# Side-chain swaps in a minibinder against a ribosomal subunit interface protein

An arginine near the end of a lysine-rich helix marked the site on the target, a ribosomal subunit interface protein from Candidatus Staskawiczbacteria. All structures and binding outcomes described here were computed, not measured.

Target sequence: MNIIIKTKNLELTASLQEFIEEKIGGLKKFTKILQKDSSEGFFVEIGRETNHHRKGDIFRAEARVHLPQKTLVAVSEKDDLKRAIVEVKDELQQEIKKYKLKKTELLIRKQRKIDTL

Starting binder, 92 residues: EREIYRQLFDLLEEMIKKQDFSKKNFNRLFDIMDKSKSPELKRAAKKGRKELKGDMDEFAAIDLYLALVQVISKAQNQYLAEEAEEEEEENQ

The two are predicted to dock like this:
Amino acid sequence: MNIIIKTKNLELTASLQEFIEEKIGGLKKFTKILQKDSSEGFFVEIGRETNHHRKGDIFRAEARVHLPQKTLVAVSEKDDLKRAIVEVKDELQQEIKKYKLKKTELLIRKQRKIDTL
Amino acid sequence: EREIYRQLFDLLEEMIKKQDFSKKNFNRLFDIMDKSKSPELKRAAKKGRKELKGDMDEFAAIDLYLALVQVISKAQNQYLAEEAEEEEEENQ
Repeated sequence: MNIIIKTKNLELTASLQEFIEEKIGGLKKFTKILQKDSSEGFFVEIGRETNHHRKGDIFRAEARVHLPQKTLVAVSEKDDLKRAIVEVKDELQQEIKKYKLKKTELLIRKQRKIDTL
Repeated sequence: EREIYRQLFDLLEEMIKKQDFSKKNFNRLFDIMDKSKSPELKRAAKKGRKELKGDMDEFAAIDLYLALVQVISKAQNQYLAEEAEEEEEENQ
């Protein structure tokens, strides 16, 4: 499974890349049952937002995973890049959970109809 | 055997509607699975009980739930196919 990382207005250091791969890569175990081809993977975009405010930089993180017939997306903006990445990881994990549960609920309904024949 | 699958899917549906993936509900599932004549369900219940003994966060519990739905669905499909074969043999 691949994690594609893009950056905007910041340097992708080895340390930052390891952090992203640790946090976002930890999600791959939750998509394992859903992946039917090897091209499915995670896309991560991180960036520093340019602004003129005295509060300092705002960092944006976005993560996506392409599943059969659906793309799940999470976005976060924080004053700390690592916090934004962690929040995006947590949000995407919740979206994966919801997707799994919805698919499973449909399977349960299908199986119950078969039993009533 | 058919009643066992009805009870399993009743509980599975209750669990997902309430999003209640507690150890109590899993143990209820395992107790019902043990009553099946399916060796696959009995093995899955044994394996699931071992997983419950460890630390289990919310996402591990959800993954166990998903695995159980798939195992139970597969066992139900096998049961229905075997029942249809038996009926065909009787009606030859």

On binder helix 1, Asp10 and Glu13 formed salt bridges with that arginine, target Arg112, while Phe9 lay against target Ile108, Gln111 and Arg112. Binder helix 4 followed the target from Phe30 and Lys97 to Gln111. Each mutant was compared with its parent, the best design up to that point.

## R2W/R6W/F9Y

R2W/R6W/F9Y was expected to make little difference and was not kept. On helix 1, Trp2 gave up the salt bridge to target Asp115, but Trp6 hydrogen-bonded to that residue and covered Arg112, possibly compensating. Tyr9 retained phenylalanine's contacts.

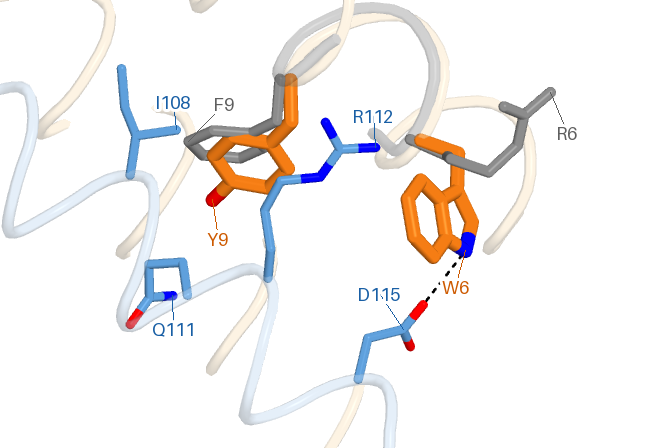
F9Y and R6W by target Ile108, Gln111, Arg112 and Asp115, with old side chains gray, new ones orange and target residues blue. In every panel, a dashed line is a polar contact in that particular model; only those that persist from model to model count as bonds in the text.

## R2G/F9E/D10N/L66N

R2G/F9E/D10N/L66N was expected to hurt badly and was dropped. No reliable complex emerged. The swaps removed charged partners of target Asp115 and Arg112 and put polar groups at the binder's hydrophobic positions 9 and 66, any of which could have contributed.

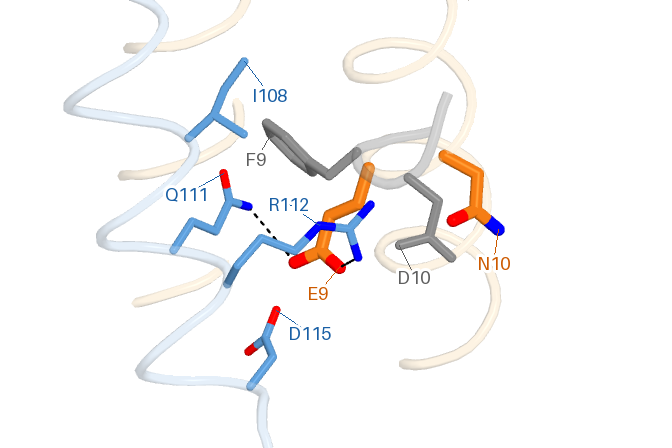
F9E and D10N near target Ile108, Gln111, Arg112 and Asp115.

## F59D/Q70E/S73A/L80V

F59D/Q70E/S73A/L80V, all on helix 4, was expected to help and became the parent. Asp59 stayed against target Phe30, left Lys97 and hydrogen-bonded to Gln93. Ala73 added packing on target Leu107 and a backbone hydrogen bond to Gln111, suggesting a close fit for its methyl group. Glu70 and Val80 only grazed the target, and no swap could be credited alone.

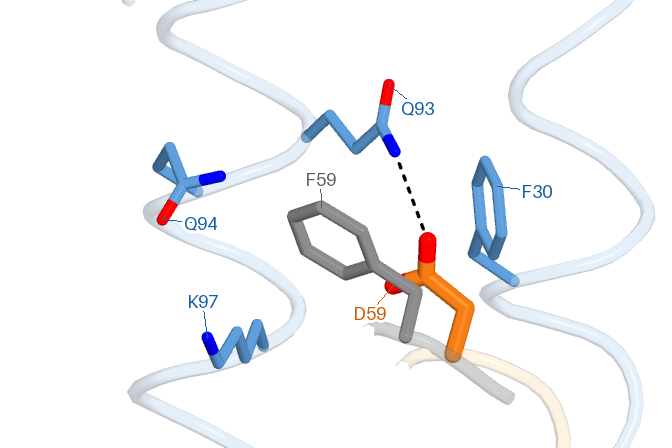
F59D beside target Phe30, Gln93, Gln94 and Lys97.

## E13M/E58S/L66F/N77T

With E13M/E58S/L66F/N77T, binding was expected to suffer greatly, so the parent stayed. Met13 and Ser58 forfeited salt bridges to target Arg112 and Lys97, and Thr77 lost a hydrogen bond to Gln111. Phe66 shifted from target Ile33 toward Leu101 and Thr104. Its bulk may have displaced neighbours, since binder Phe21, Asp59 and Tyr65 also lost packing.

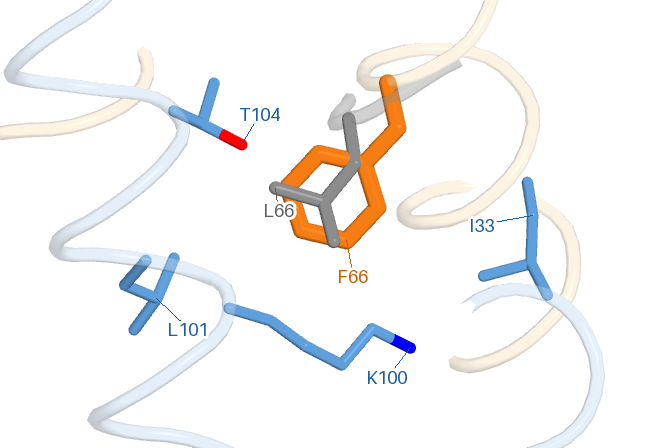
L66F among target Ile33, Lys100, Leu101 and Thr104.

## E13G/K42R

No real change was expected from E13G/K42R, which was set aside. Gly13 lost the salt bridge to target Arg112, suggesting that this pairing was dispensable. Position 42, on helix 3, had no lasting target contact with either side chain.

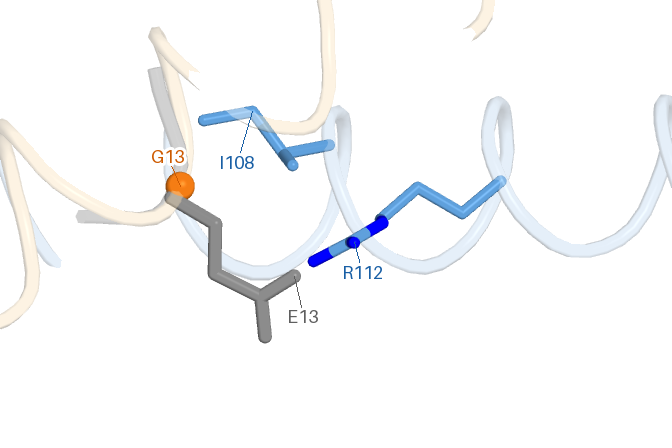
E13G near target Ile108 and Arg112.

## I16L/Y65L

I16L/Y65L was expected to help, and both swaps were carried forward. On helix 1, Leu16 traded target Leu101 for Thr104 while keeping Glu105. On helix 4, Leu65 met Thr104 as tyrosine had. The leucines may have let the helices settle differently, as binder Leu66 moved from target Lys100 to Lys103 and Glu70 gained a salt bridge to Lys103.

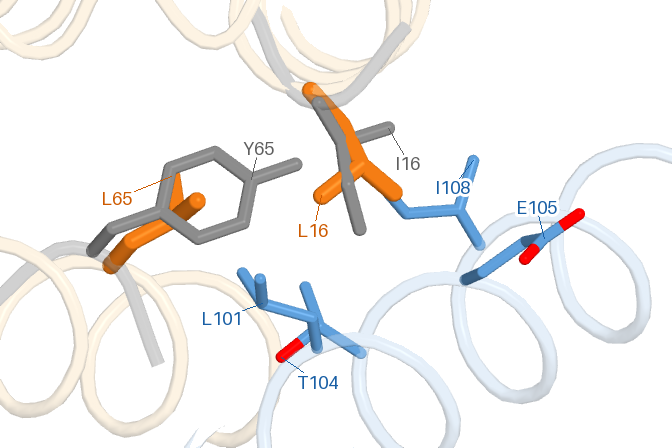
I16L and Y65L around target Leu101, Thr104, Glu105 and Ile108.

## R2Q/E58Y/D59P

The mutant R2Q/E58Y/D59P was expected to hurt and was discarded. Tyr58 replaced the salt bridge to target Lys97 with packing, a plausible cost on this basic surface. Pro59 still met target Phe30. Gln2 lost a faint contact with Asp115, and binder Arg6 lost its salt bridge there.

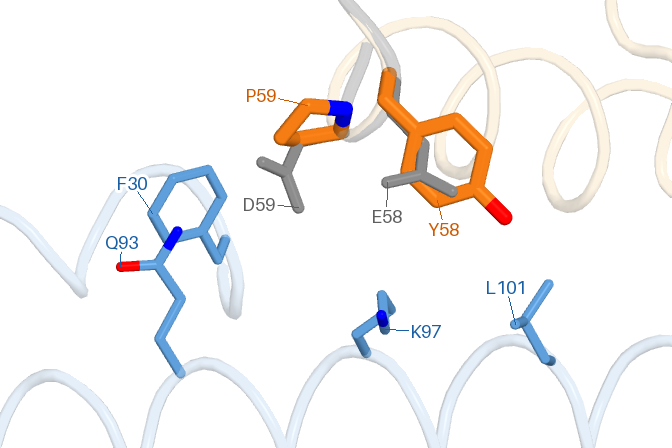
D59P and E58Y near target Phe30, Gln93, Lys97 and Leu101.

## R6D/E13P/L66M/E70Q

R6D/E13P/L66M/E70Q left expected binding about level and was not adopted. Salt bridges to target Asp115, Arg112 and Lys103 disappeared, and Asp6 brought like charge near Asp115. New packing may have offset this: Pro13 lay on target Ile108 and Arg112, while the flexible Met66 spanned Ile33, Leu34, Lys100 and Lys103.

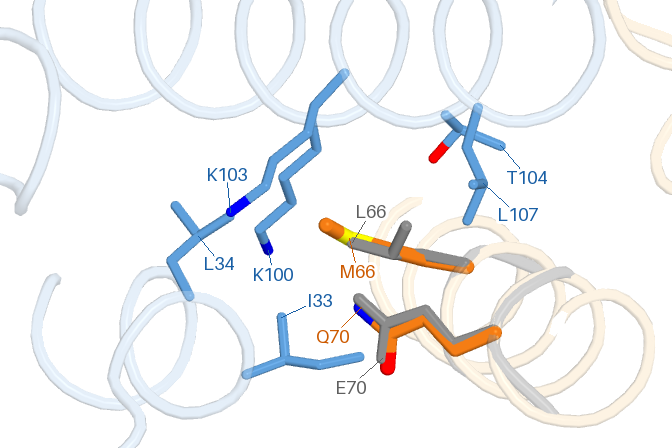
L66M and E70Q with target Ile33, Leu34, Lys100, Lys103, Thr104 and Leu107.

## L12Q/E70M

L12Q/E70M was expected to be roughly neutral, and the parent stood. Gln12, on helix 1, rested on target Ile108, which leucine had only brushed. Met70 exchanged the Lys103 salt bridge and Leu107 contact for packing on target Ile33, so charge seemed optional here.

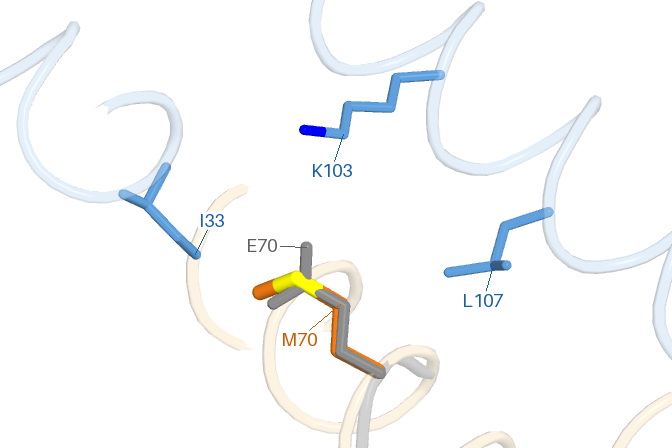
E70M near target Ile33, Lys103 and Leu107.

## F9L/L12F/D59R

F9L/L12F/D59R was expected to help and gave the next parent. Leu9 kept its contacts with target Ile108, Gln111 and Arg112 and added a backbone hydrogen bond to Arg112. Phe12 packed on Ile108, so moving the ring one helical turn may have improved the fit. Arg59 reached target Lys29 as well as Phe30, presumably through its long aliphatic stem. The separate contributions remained unresolved.

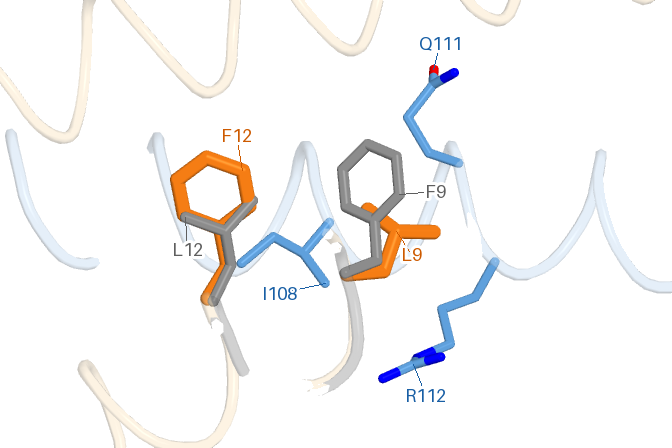
F9L and L12F against target Ile108, Gln111 and Arg112.

## D10Q/F12M/L66D/Q76S

D10Q/F12M/L66D/Q76S was expected to hurt and was rejected. Gln10 lost the salt bridge to target Arg112, and Met12 hardly reached Ile108. Asp66 hydrogen-bonded to Thr104 but abandoned Ile33 and Lys103, probably a poor exchange beside a hydrophobic patch. Ser76, on helix 4, bonded to target Asp115 instead of Gln111.

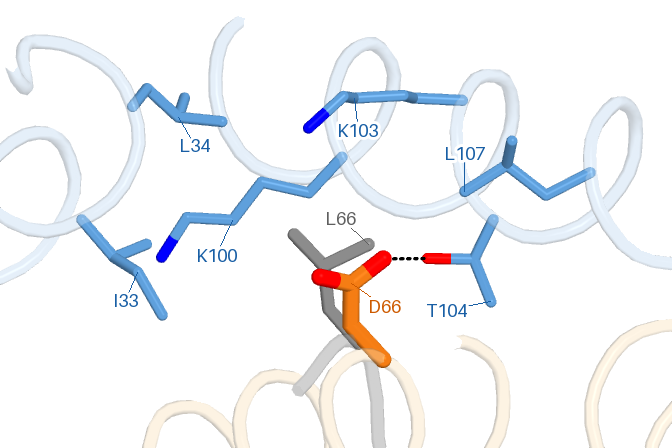
L66D among target Ile33, Leu34, Lys100, Lys103, Thr104 and Leu107.

## L9F/R59D/A61G

For L9F/R59D/A61G, weaker binding was expected, and the parent was retained. The two reversions removed the backbone hydrogen bond to target Arg112 and the packing on Lys29, consistent with those contacts being useful. Position 61 made no steady target contact, though glycine may have loosened helix 4.

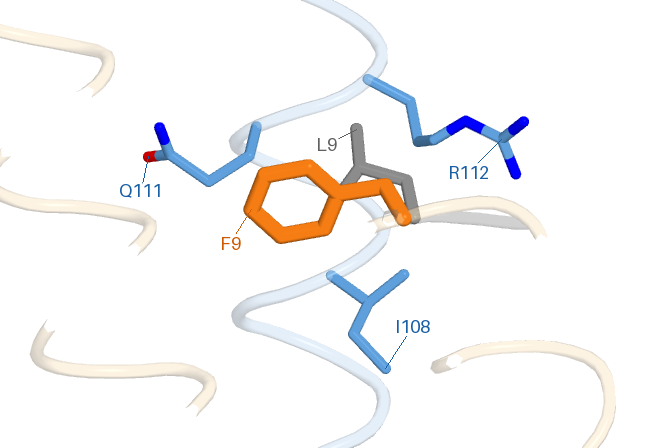
L9F against target Ile108, Gln111 and Arg112.

## L9I/F12Y/L66P

L9I/F12Y/L66P was expected to hurt severely and went no further. The complex could not be modelled with confidence, leaving no contacts to interpret. Proline in the middle of helix 4 was a plausible cause, although isoleucine's branching and tyrosine's hydroxyl could also have upset packing on target Ile108.

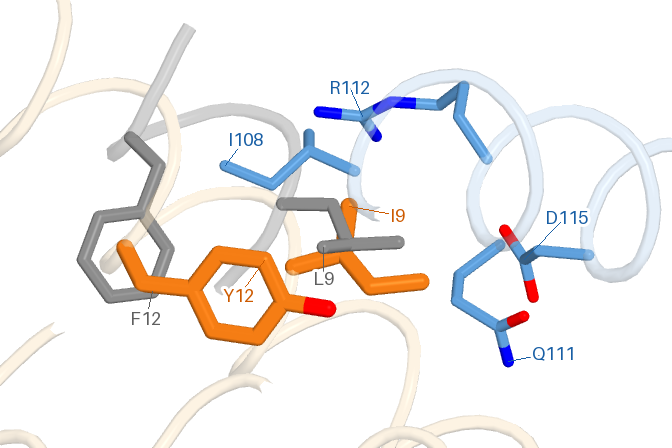
L9I and F12Y near target Ile108, Gln111, Arg112 and Asp115.

## R6Y/L9A

A large loss was expected from R6Y/L9A, which was not kept. The binder adopted a different pose. Tyr6 lay on target Arg112 instead of pairing with Asp115, and Ala9 made only a backbone hydrogen bond to Arg109. Because position 6 had tolerated tryptophan and aspartate, the loss of leucine's packing was the likelier cause.

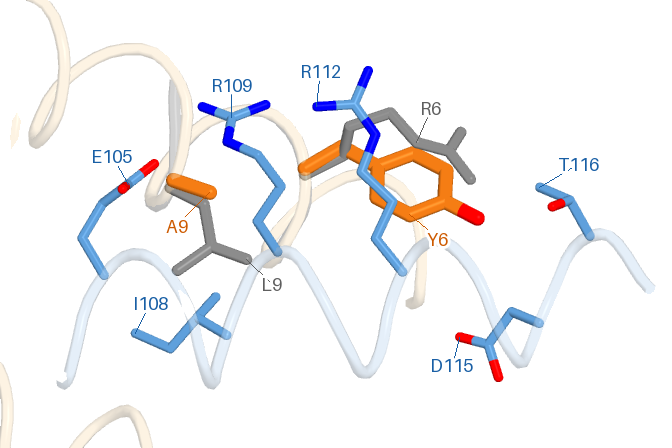
L9A and R6Y, with the old binder laid onto the new pose, near target Glu105, Ile108, Arg109, Arg112, Asp115 and Thr116.

## R6K/E13R/R59F

The swaps R6K/E13R/R59F were expected to hurt and were dropped. Lys6 scarcely reached target Asp115. Arg13 placed positive charge beside target Arg112, which may have cost more than simply removing the acid, and binder Leu9 lost Ile108 and its backbone hydrogen bond. Phe59 regained target Gln93 and Lys97 but left Lys29.

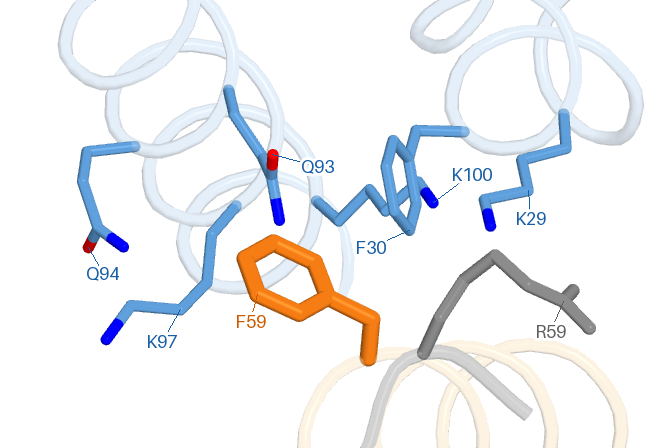
R59F with target Lys29, Phe30, Gln93, Gln94, Lys97 and Lys100.

## D10Q/R59E/A73L

D10Q/R59E/A73L was expected to hurt greatly, leaving the parent in place. Gln10 again lost the salt bridge to target Arg112, and Glu59 traded Lys29 for a hydrogen bond to Gln93. Leu73 still met target Leu107 and Gln111 but lost the backbone hydrogen bond. Its size may have pushed the helices apart, since binder Leu9 and Glu70 also lost contacts.

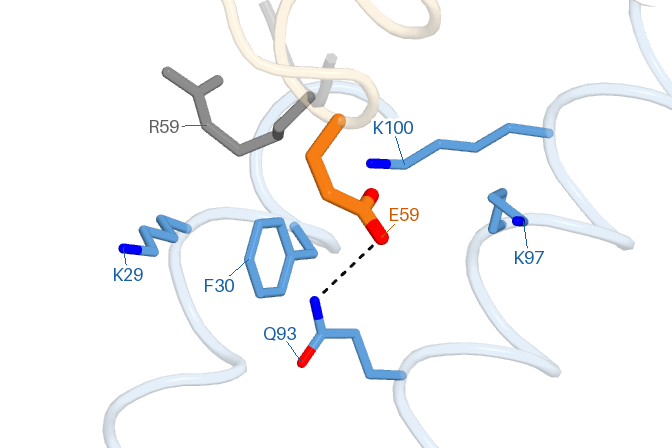
R59E near target Lys29, Phe30, Gln93, Lys97 and Lys100.

## The resulting design

The best design carried F9L/L12F/I16L/F59R/Y65L/Q70E/S73A/L80V. It had a confidently modelled interface and was expected to bind far better than the start.

Final sequence: EREIYRQLLDLFEEMLKKQDFSKKNFNRLFDIMDKSKSPELKRAAKKGRKELKGDMDERAAIDLLLALVEVIAKAQNQYVAEEAEEEEEENQ

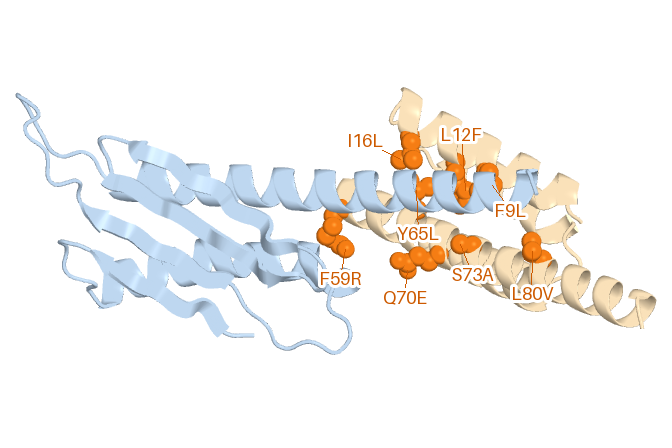
The whole final complex, with the target pale blue, the binder pale orange and side chains that differ from the start as orange spheres.

## What the target wants

With swaps always made in groups, these preferences were inferred. The predictions favored hydrophobic coverage of target Thr104, Ile108 and the stems of Gln111 and Arg112, using binder Leu9, Phe12, Leu16, Leu65 and Val69. On helix 4 they favored leucine or methionine at 66 against target Ile33, a small alanine at 73 by Leu107 and Gln111, and arginine at 59 across Lys29 and Phe30.

Around this core, the predictions favored keeping binder Glu58 paired with target Lys97, Asp10 with Arg112, and Gln76 and Asn77 with Gln111. Salt bridges from binder positions 2, 6, 13 and 70 appeared replaceable. The changes to avoid, all seen in mutants with poorer predicted binding, were alanine, isoleucine or glutamate at 9, polar, aromatic or proline residues at 66, bulk at 73, and arginine at 13 facing target Arg112.